The target is an EF-hand domain-containing protein from Pseudomonadota.

Target sequence: MKTYEGKRSIDGLLVTVDGRPLPEHYEVKQFTSWGFEWTYEGTSPQQLALAILYDHLGDKERAIRLSEPFMKKIVADMDNDWTLTAEEIDAALREIGRK

Starting antibody Fv, numbered sequentially along each chain: VH: EVQLVESGGGLVQPGGSLRLSCAASGFDLDIRRVHWVRQAPGKGLEWVGALRSVLPSRYNSNLKSRFTISRDTSKNTVYLQMNSLRAEDTAVYYCARKVGESPSLPLEYWGQGTLVTVSS VL: DIQMTQSPSSLSASVGDRVTITCRASESILYFLSWYQQKPGKAPKLLIYNANNLQSGVPSRFSGSGSGTDFTLTISSLQPEDFATYYCKQDLSSPRTFGQGTKVEIK

In silico complex, binder last:
């Protein structure tokens, strides 16, 4: 079961998937040049949403399309240290789709 | 203008249940978290839990089996369902929310609170 | 869970005094700490967020400092309206936790 994590430190932000750094995936879509952010709505939080969704789904077009609602409903609600499992992502996407 | 108004407090017997309401105006509950915080008479503040938009709500570790946070977006209202109430649950219950565009979003807006008394 | 310990539990002070309240976290919370003021019968009011940022509308006599595990709220010249109970809260992770509170009373 794949697990995504984000942590803040004095030296910066660390976002991982199963302990390895999560790429920003600018080659899929670039929303920002400032890297990842979370806990609020914005282009850096949308970049995090995109990167998580692309890594999880493996589908560029779906990741781009879902990045905004996922940013608004998941990434904006994250704590400053957070964990998100593949199972939670799937549940969240089902809820987003119902709307 | 952001406003939060709690209601539904009152006297309830031990073992009983009560549902509190937090009516919100000035923001859309679908995209923002509301927290519940309680304060027993003469005591400090205790975080109860936080609503999330689509993921399961978060709870104080000691309360999660008995308390449930939910919402009705058509009424712009957040609920706190309290079951198996005990005397130590006697408190003023506040709803509060975070607002802002930065990574740290403290509880900026608070309601006035509603009193729950659990007594025989 | 991250425990927040405030000290002192209470203090007596006169108008014009410099007041210092401390808050210690059981593990590093970086700078994710907020301070609240509460007067009897009222909801808490946010004073400071991210350890040292003053909330809009809060007088400049309030200041915060610290990072990691040790944090301080300072009132540079106590005013009559500042007699209240003060709480810290960690904002790093759930469950959110408050300190026990510090009551500031008239000497």
């Amino acid at each position: 079961m794949k697990t995504y994590e984000g942590k803040r430190s004095i030296d910066g932000l660390l976002v991982t998937v199963d302990g390895r750094p999560l790429p920003e995936h600018y080659e899929v879509k670039q929303f920002t040049s400032w890297g990842f952010e979370w806990t609020y709505e914005g282009t850096s939080p949308q970049q995090l949403a995109l990167a998580i969704l692309y890594d999880h789904l493996g589908d560029k077009e779906r990741a781009i399309r879902l990045s905004e609602p996922f940013m608004k409903k998941i990434v904006a609600d994250m704590d400053n240290d957070w964990t998100l499992t593949a199972e939670e992502i799937d549940a969240a996407l089902r809820e987003i789709g119902r709307k | 203008e952001v406003q939060l108004v709690e209601s539904g407090g009152g006297l309830v017997q031990p073992g009983g249940s009560l549902r509190l309401s937090c009516a919100a105006s000035g923001f859309d509950l679908d995209i923002r978290r509301v927290h519940w915080v309680r304060q027993a008479p003469g005591k400090g503040l205790e975080w109860v839990g936080a609503l999330r938009s689509v993921l399961p709500s978060r709870y104080n570790s000691n309360l999660k089996s008995r308390f449930t946070i939910s919402r009705d977006t058509s009424k712009n209202t957040v609920y706190l369902q309290m079951n198996s109430l005990r005397a130590e649950d006697t408190a003023v219950y506040y709803c509060a929310r975070k607002v802002g565009e930065s990574p740290s979003l403290p509880l900026e807006y608070w309601g006035q609170g509603t009193l729950v008394t659990v007594s025989s | 869970d991250i425990q927040m310990t405030q000290s002192p539990s209470s203090l007596s002070a006169s108008v014009g005094d410099r007041v210092t309240i401390t808050c210690r976290a059981s593990e590093s919370i970086l700078y994710f700490l907020s301070w609240y003021q509460q007067k009897p019968g009222k909801a808490p009011k946010l004073l400071i967020y991210n350890a040292n940022n003053l909330q809009s509308g809060v007088p400049s006599r309030f200041s915060g400092s610290g990072s990691g595990t040790d944090f301080t709220l300072t009132i540079s010249s106590l005013q009559p309206e500042d007699f209240a109970t003060y709480y810290c809260k960690q904002d790093l992770s759930s469950p959110r936790t408050f300190g026990q509170g510090t009551k500031v009373e008239i000497k």

All structures here are computational predictions, and every outcome is calculated from the modelled interface rather than measured.

## Round 1: Heavy-chain 31, 33 and 106, light-chain 55

Heavy-chain Ile31Leu, Arg33Ser and Pro106Ala, together with light-chain Gln55Glu, make the modelled interaction much stronger. In CDR-H1, Leu31 packs against target Lys73, where isoleucine only grazed the surface. Ser33 gives up arginine's salt bridge to target Asp79 but hydrogen bonds to target Asp77 through both backbone and side chain. The other two positions make no steady contact. No single substitution can be credited, and all four enter the current lead.

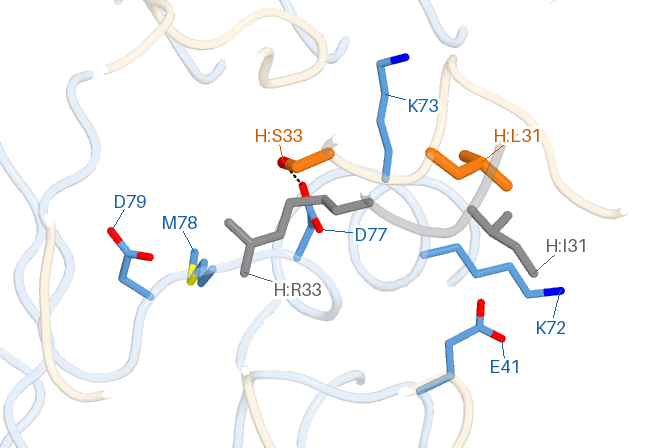
Heavy-chain Arg33Ser and Ile31Leu (old side chains gray, new orange) beside target residues (blue) including Lys73, Asp77 and Asp79. These views use one predicted model apiece and draw its polar contacts as dashes; only those that persist from model to model count as bonds in the text.

## Round 2: Heavy-chain 33

Computed binding goes down with heavy-chain Ser33Pro. Proline has neither a hydroxyl nor a backbone NH, and it merely rests against target Asp77. The lost hydrogen bonds probably explain the drop, and serine stays.

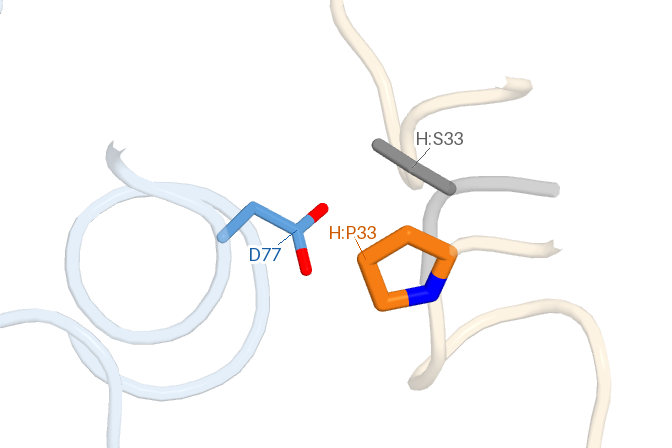
Heavy-chain Ser33Pro with target Asp77.

## Round 3: Heavy-chain 100

Heavy-chain Gly100Tyr, in CDR-H3, is predicted to boost binding. Glycine made no lasting contact. Tyrosine packs against target Ala76 and Asp77, hydrogen bonds to Asp77, and forms a backbone-to-backbone hydrogen bond with target Glu41. A ring tipped with a hydroxyl seems well suited to covering this helical surface while satisfying its carboxylate. Tyr100 joins the current lead.

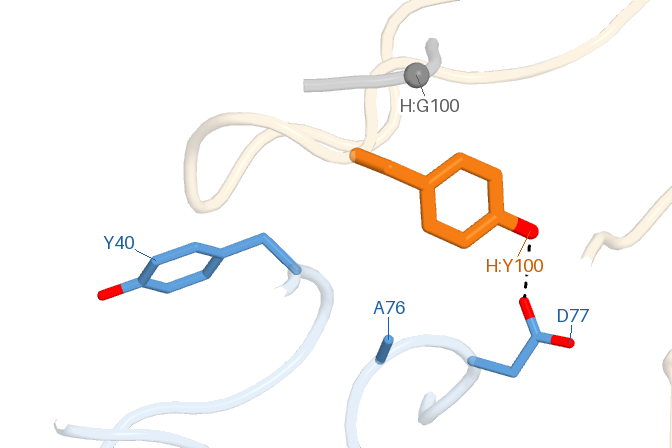
Heavy-chain Gly100Tyr with target Tyr40, Ala76 and Asp77.

## Round 4: Heavy-chain 31

Heavy-chain Leu31Arg leaves computed binding about the same. Arginine packs on target Lys73 as leucine does, though it brings a positive charge close to target Lys72. The packing seems to need no particular side chain, and leucine is retained.

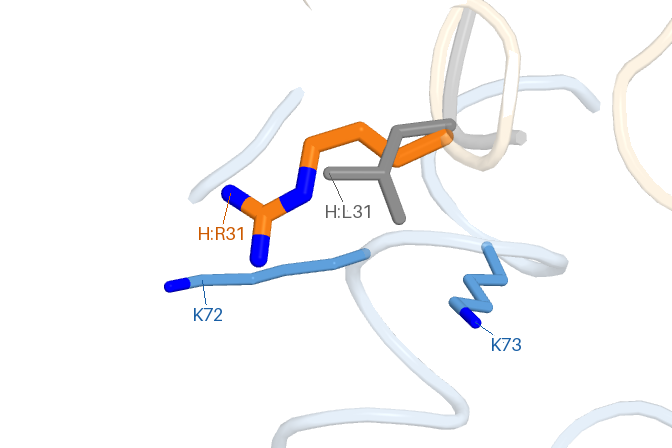
Heavy-chain Leu31Arg with target Lys72 and Lys73.

## Round 5: Heavy-chain 55

With heavy-chain Leu55Val, in CDR-H2, the modelled interaction hardly changes. Leucine lies against target Ile74, Asp77 and Met78, while the shorter valine touches target Glu88 instead. The loop appears able to accommodate either aliphatic residue, and the current lead keeps leucine.

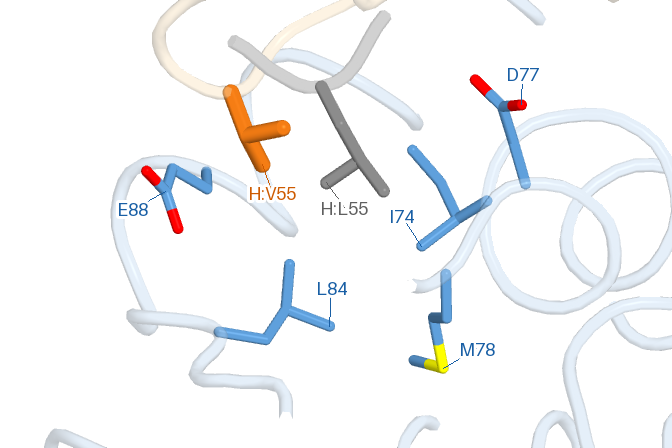
Heavy-chain Leu55Val with target Ile74, Asp77, Met78, Leu84 and Glu88.

## Round 6: Heavy-chain 53 and 103, light-chain 32 and 92

Heavy-chain Ser53Glu and Pro103Tyr, combined with light-chain Phe32Tyr and Leu92Phe, perform on a par with the current lead in silico. Light-chain Tyr32 adds a hydrogen bond to target Arg8, but heavy-chain Glu53 loses a backbone hydrogen bond to target Asp77 and sits near the like-charged target Glu95. Heavy-chain Tyr103 and light-chain Phe92 preserve contacts with target Tyr40 and Asn80, respectively. Gains and losses may cancel, and none is adopted.

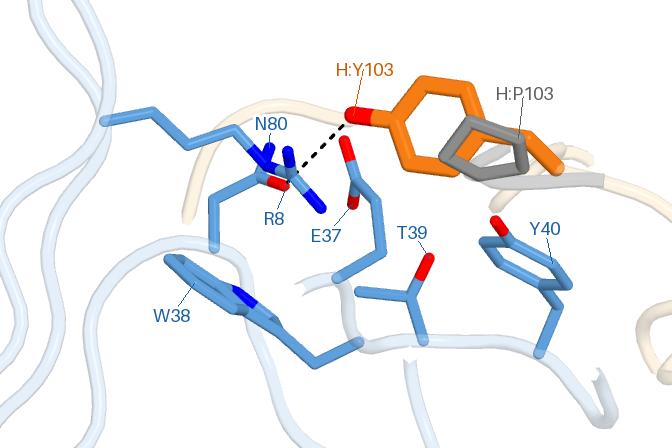
Heavy-chain Pro103Tyr with target residues including Trp38, Thr39 and Tyr40.

## Round 7: Heavy-chain 53, 55 and 102

The modelled interaction gets weaker with heavy-chain Ser53Thr, Leu55Glu and Ser102Pro. Thr53 hydrogen bonds to the backbone of target Lys73, but Glu55 abandons leucine's packing and only brushes target Glu88, another acid. Pro102 makes no steady contact, and neighboring Tyr100 loses its backbone bond to target Glu41. Either the new charge or a stiffer CDR-H3 could be responsible. The set is dropped.

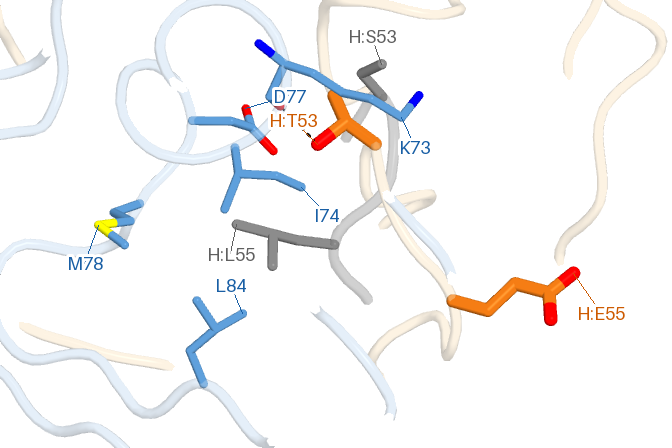
Heavy-chain Ser53Thr and Leu55Glu with target residues including Lys73, Ile74 and Met78.

## Round 8: Heavy-chain 102

Heavy-chain Ser102Arg outperforms the current lead in silico and is carried forward. Like serine, arginine only skims target Thr39 and Tyr40, so its own contacts do not explain the gain. Other contacts shift, with heavy-chain Leu105 now packing on target Asp79. Longer-range attraction to nearby target acids is one possibility.

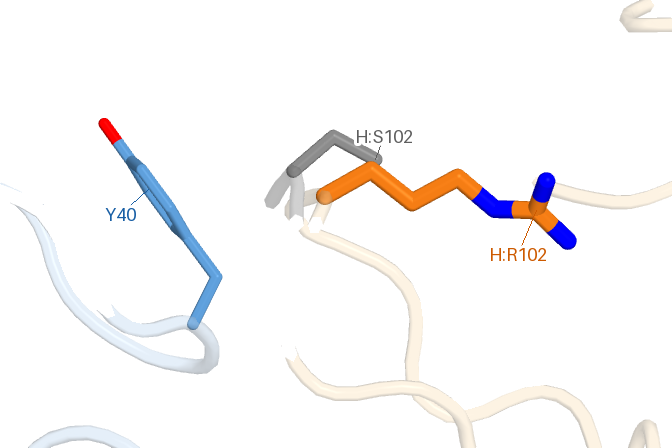
Heavy-chain Ser102Arg with target Tyr40.

## Round 9: Heavy-chain 53

On its own, heavy-chain Ser53Thr makes no real difference to computed binding. Threonine keeps serine's packing against target Lys73 and adds a hydrogen bond to that residue's backbone. An extra hydrogen bond need not pay, since it may just replace one to water. The current lead is unchanged.

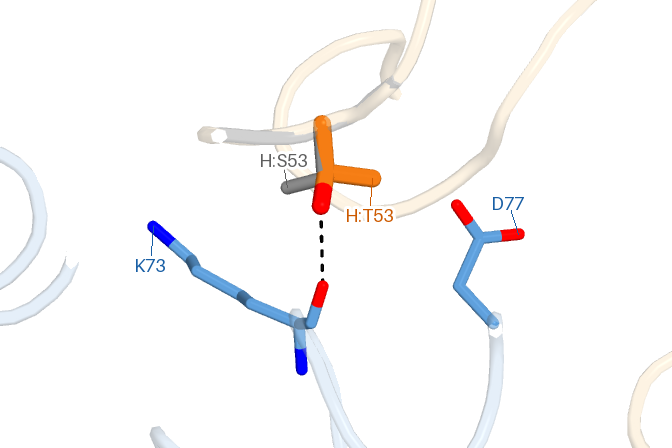
Heavy-chain Ser53Thr with target Lys73 and Asp77.

## Round 10: Light-chain 92

After light-chain Leu92Tyr, in CDR-L3, the design is about as likely to bind, by the model. Leucine packs on target Asp81 and pairs its backbone with those of target Asn80 and Asp81. Tyrosine keeps a backbone bond to Asn80, packs there, and reaches the backbone of target Arg8. This looks like an even trade, and leucine remains.

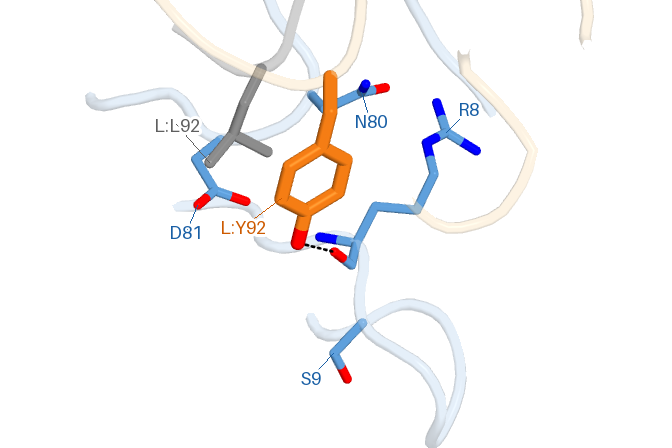
Light-chain Leu92Tyr with target Arg8, Ser9, Asn80 and Asp81.

## Round 11: Heavy-chain 54 and 58, light-chain 32 and 92

Computed binding holds level with heavy-chain Val54Leu and Arg58Leu plus light-chain Phe32Leu and Leu92Asp. Heavy-chain Leu54 extends valine's packing on target Lys73, Ile74, Ala92 and Glu95 to Ile96, while Leu58 forfeits a salt bridge to target Asp79. Light-chain Leu32 loses its packing on target Asn80, and Asp92 keeps only a backbone bond to that residue. Fuller packing may offset these losses, but nothing is carried forward.

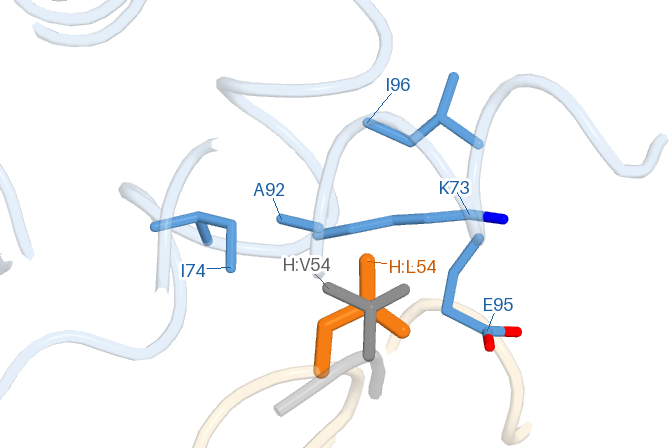
Heavy-chain Val54Leu with target Lys73, Ile74, Ala92, Glu95 and Ile96.

## Round 12: Heavy-chain 98

Heavy-chain Lys98Leu is predicted to diminish binding. This CDR-H3 lysine hydrogen bonds to the backbones of target Thr39 and Ala76, linking a loop and a helix. Leucine cannot donate such bonds and loses steady contact, which likely accounts for the decline. Lysine is kept.

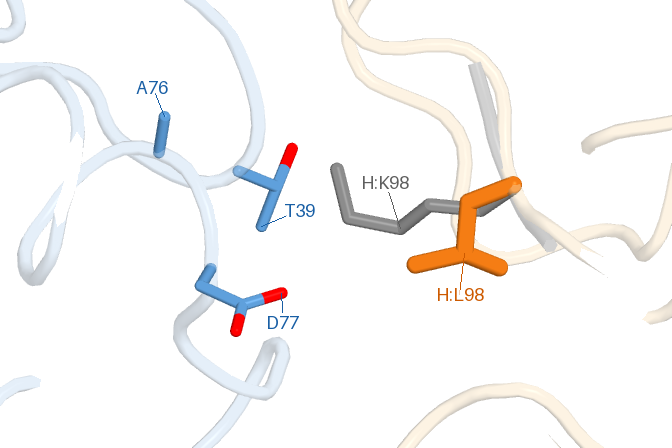
Heavy-chain Lys98Leu with target Thr39, Ala76 and Asp77.

## Round 13: Light-chain 30

Light-chain Leu30Thr, in CDR-L1, has little effect on the modelled interaction. The smaller threonine still touches target Ser9 but no longer packs on target Arg8, suggesting that this contact contributes little. Leucine stays in the current lead.

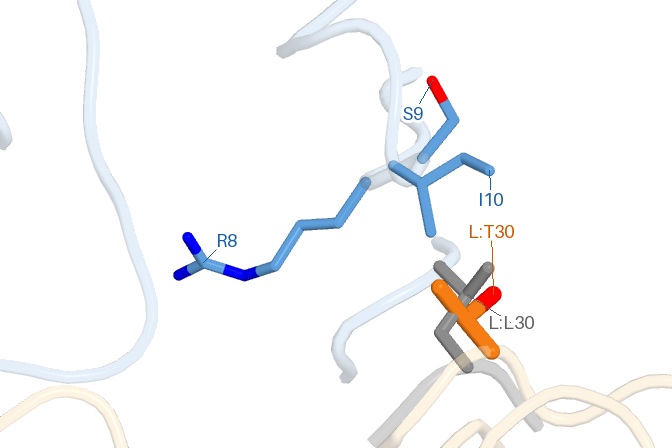
Light-chain Leu30Thr with target Arg8, Ser9 and Ile10.

## Round 14: Heavy-chain 33, 55 and 105, light-chain 30

A design with heavy-chain Ser33Met, Leu55Phe and Leu105Phe and light-chain Leu30Met underperforms in silico. Heavy-chain Met33 replaces a hydrogen bond to target Asp77 with packing, Phe55 adds contact with target Leu84, and Phe105 touches the same residues as leucine. Light-chain Met30 loses target Arg8, and heavy-chain Lys98 loses its bond to target Ala76. The change at 33 echoes round 2, though added bulk may also hurt. All four are discarded.

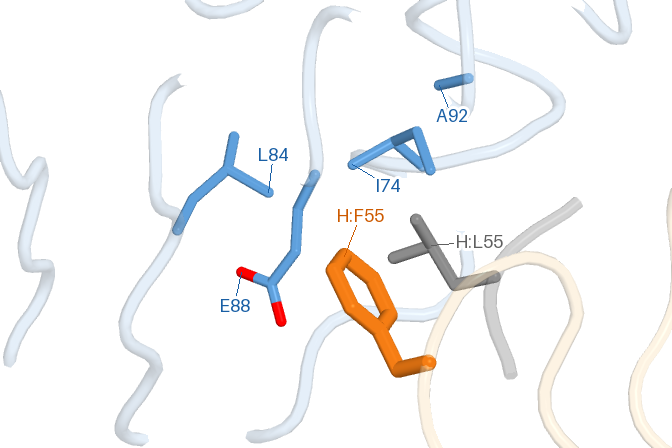
Heavy-chain Leu55Phe with target Ile74, Leu84, Glu88 and Ala92.

## Round 15: Heavy-chain 31

Heavy-chain Leu31Tyr neither raises nor lowers computed binding appreciably. The ring covers target Lys72 as well as Lys73, yet the wider contact brings no evident benefit. As in round 4, the position appears permissive, and leucine is retained.

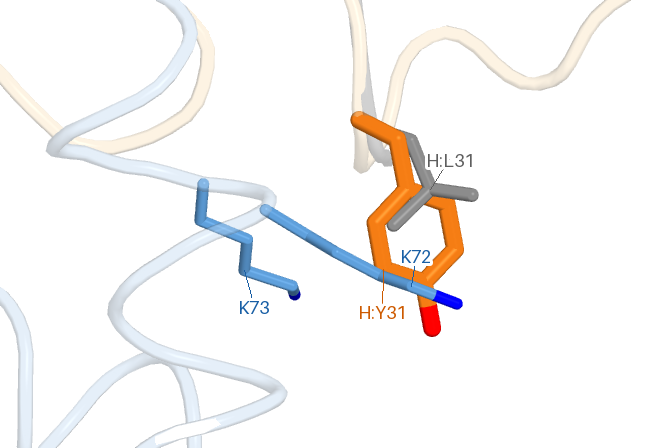
Heavy-chain Leu31Tyr with target Lys72 and Lys73.

## Round 16: Heavy-chain 53, 107 and 108

Heavy-chain Ser53Thr, Leu107Phe and Glu108Ala make the antibody more likely to bind, by the model. Thr53 again hydrogen bonds to the backbone of target Lys73, but it was neutral alone in round 9. That points to the two CDR-H3 substitutions or to the combination. Neither position 107 nor 108 contacts the target steadily, before or after, so any effect is presumably indirect, perhaps through loop shape or charge. All three join the current lead.

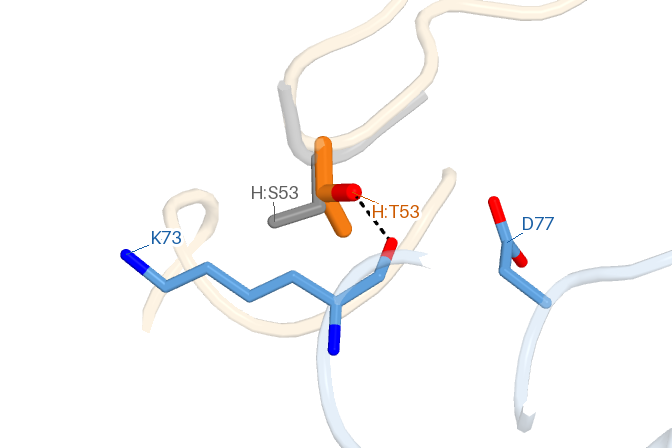
Heavy-chain Ser53Thr with target Lys73 and Asp77.

## Round 17: Heavy-chain 100, light-chain 32 and 96

Computed binding goes down with heavy-chain Tyr100Lys and light-chain Phe32Leu and Arg96Gln. Heavy-chain Lys100 keeps the backbone bond to target Glu41 and reaches the backbone of target Lys72, but loses tyrosine's hold on target Asp77. Light-chain Leu32 no longer packs on target Arg8, and Gln96 cannot replace arginine's salt bridge to target Asp79. Losing contacts with both aspartates is a plausible cause, and the set is rejected.

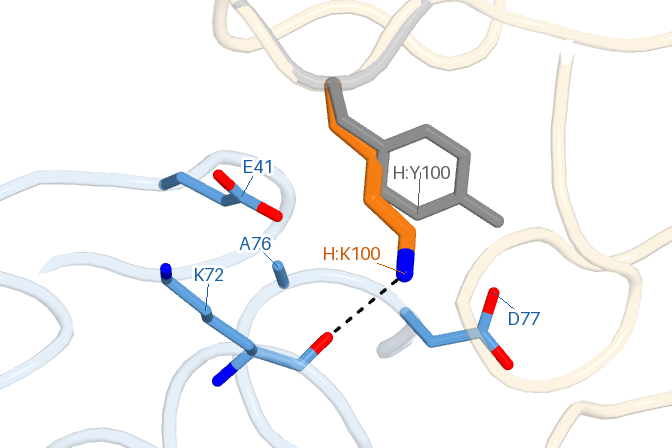
Heavy-chain Tyr100Lys with target Glu41, Lys72, Ala76 and Asp77.

## What the predictions favor

The best design comes from round 16. It has a confidently modelled interface and far outperforms the starting antibody in silico.

Final sequence: VH: EVQLVESGGGLVQPGGSLRLSCAASGFDLDLRSVHWVRQAPGKGLEWVGALRTVLPSRYNSNLKSRFTISRDTSKNTVYLQMNSLRAEDTAVYYCARKVYERPSLAFAYWGQGTLVTVSS VL: DIQMTQSPSSLSASVGDRVTITCRASESILYFLSWYQQKPGKAPKLLIYNANNLESGVPSRFSGSGSGTDFTLTISSLQPEDFATYYCKQDLSSPRTFGQGTKVEIK

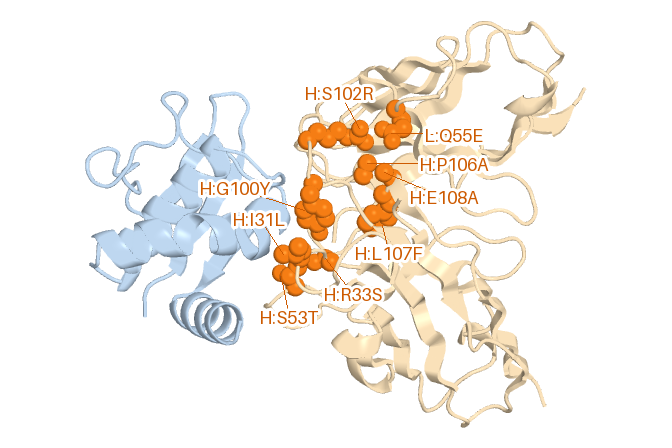
The final complex, with the target pale blue, the antibody pale orange, and side chains that differ from the start as orange spheres.

The predictions favor hydrogen-bond donors around target Ala76 and Asp77: a small serine at heavy-chain 33, lysine at 98 and tyrosine at 100. Target Asp79 is met by arginines at heavy-chain 58 and light-chain 96, though neither is tested alone. Aliphatic residues at heavy-chain 54 and 55 suit the helical surface around target Ile74, while the CDR-L3 backbone holds target Asn80 and Asp81.

The model also prefers arginine at heavy-chain 102 and the design carrying Phe107 and Ala108, for reasons direct contacts do not reveal. Heavy-chain 31 and light-chain 30 and 92 tolerate varied side chains. The main thing to avoid is replacing the donors at heavy-chain 33 or 98 with nonpolar residues. With less certainty, because they appear only in combinations, the predictions also argue against an acid or a bulky ring at heavy-chain 55, proline at heavy-chain 102, and giving up heavy-chain Tyr100 together with light-chain Arg96.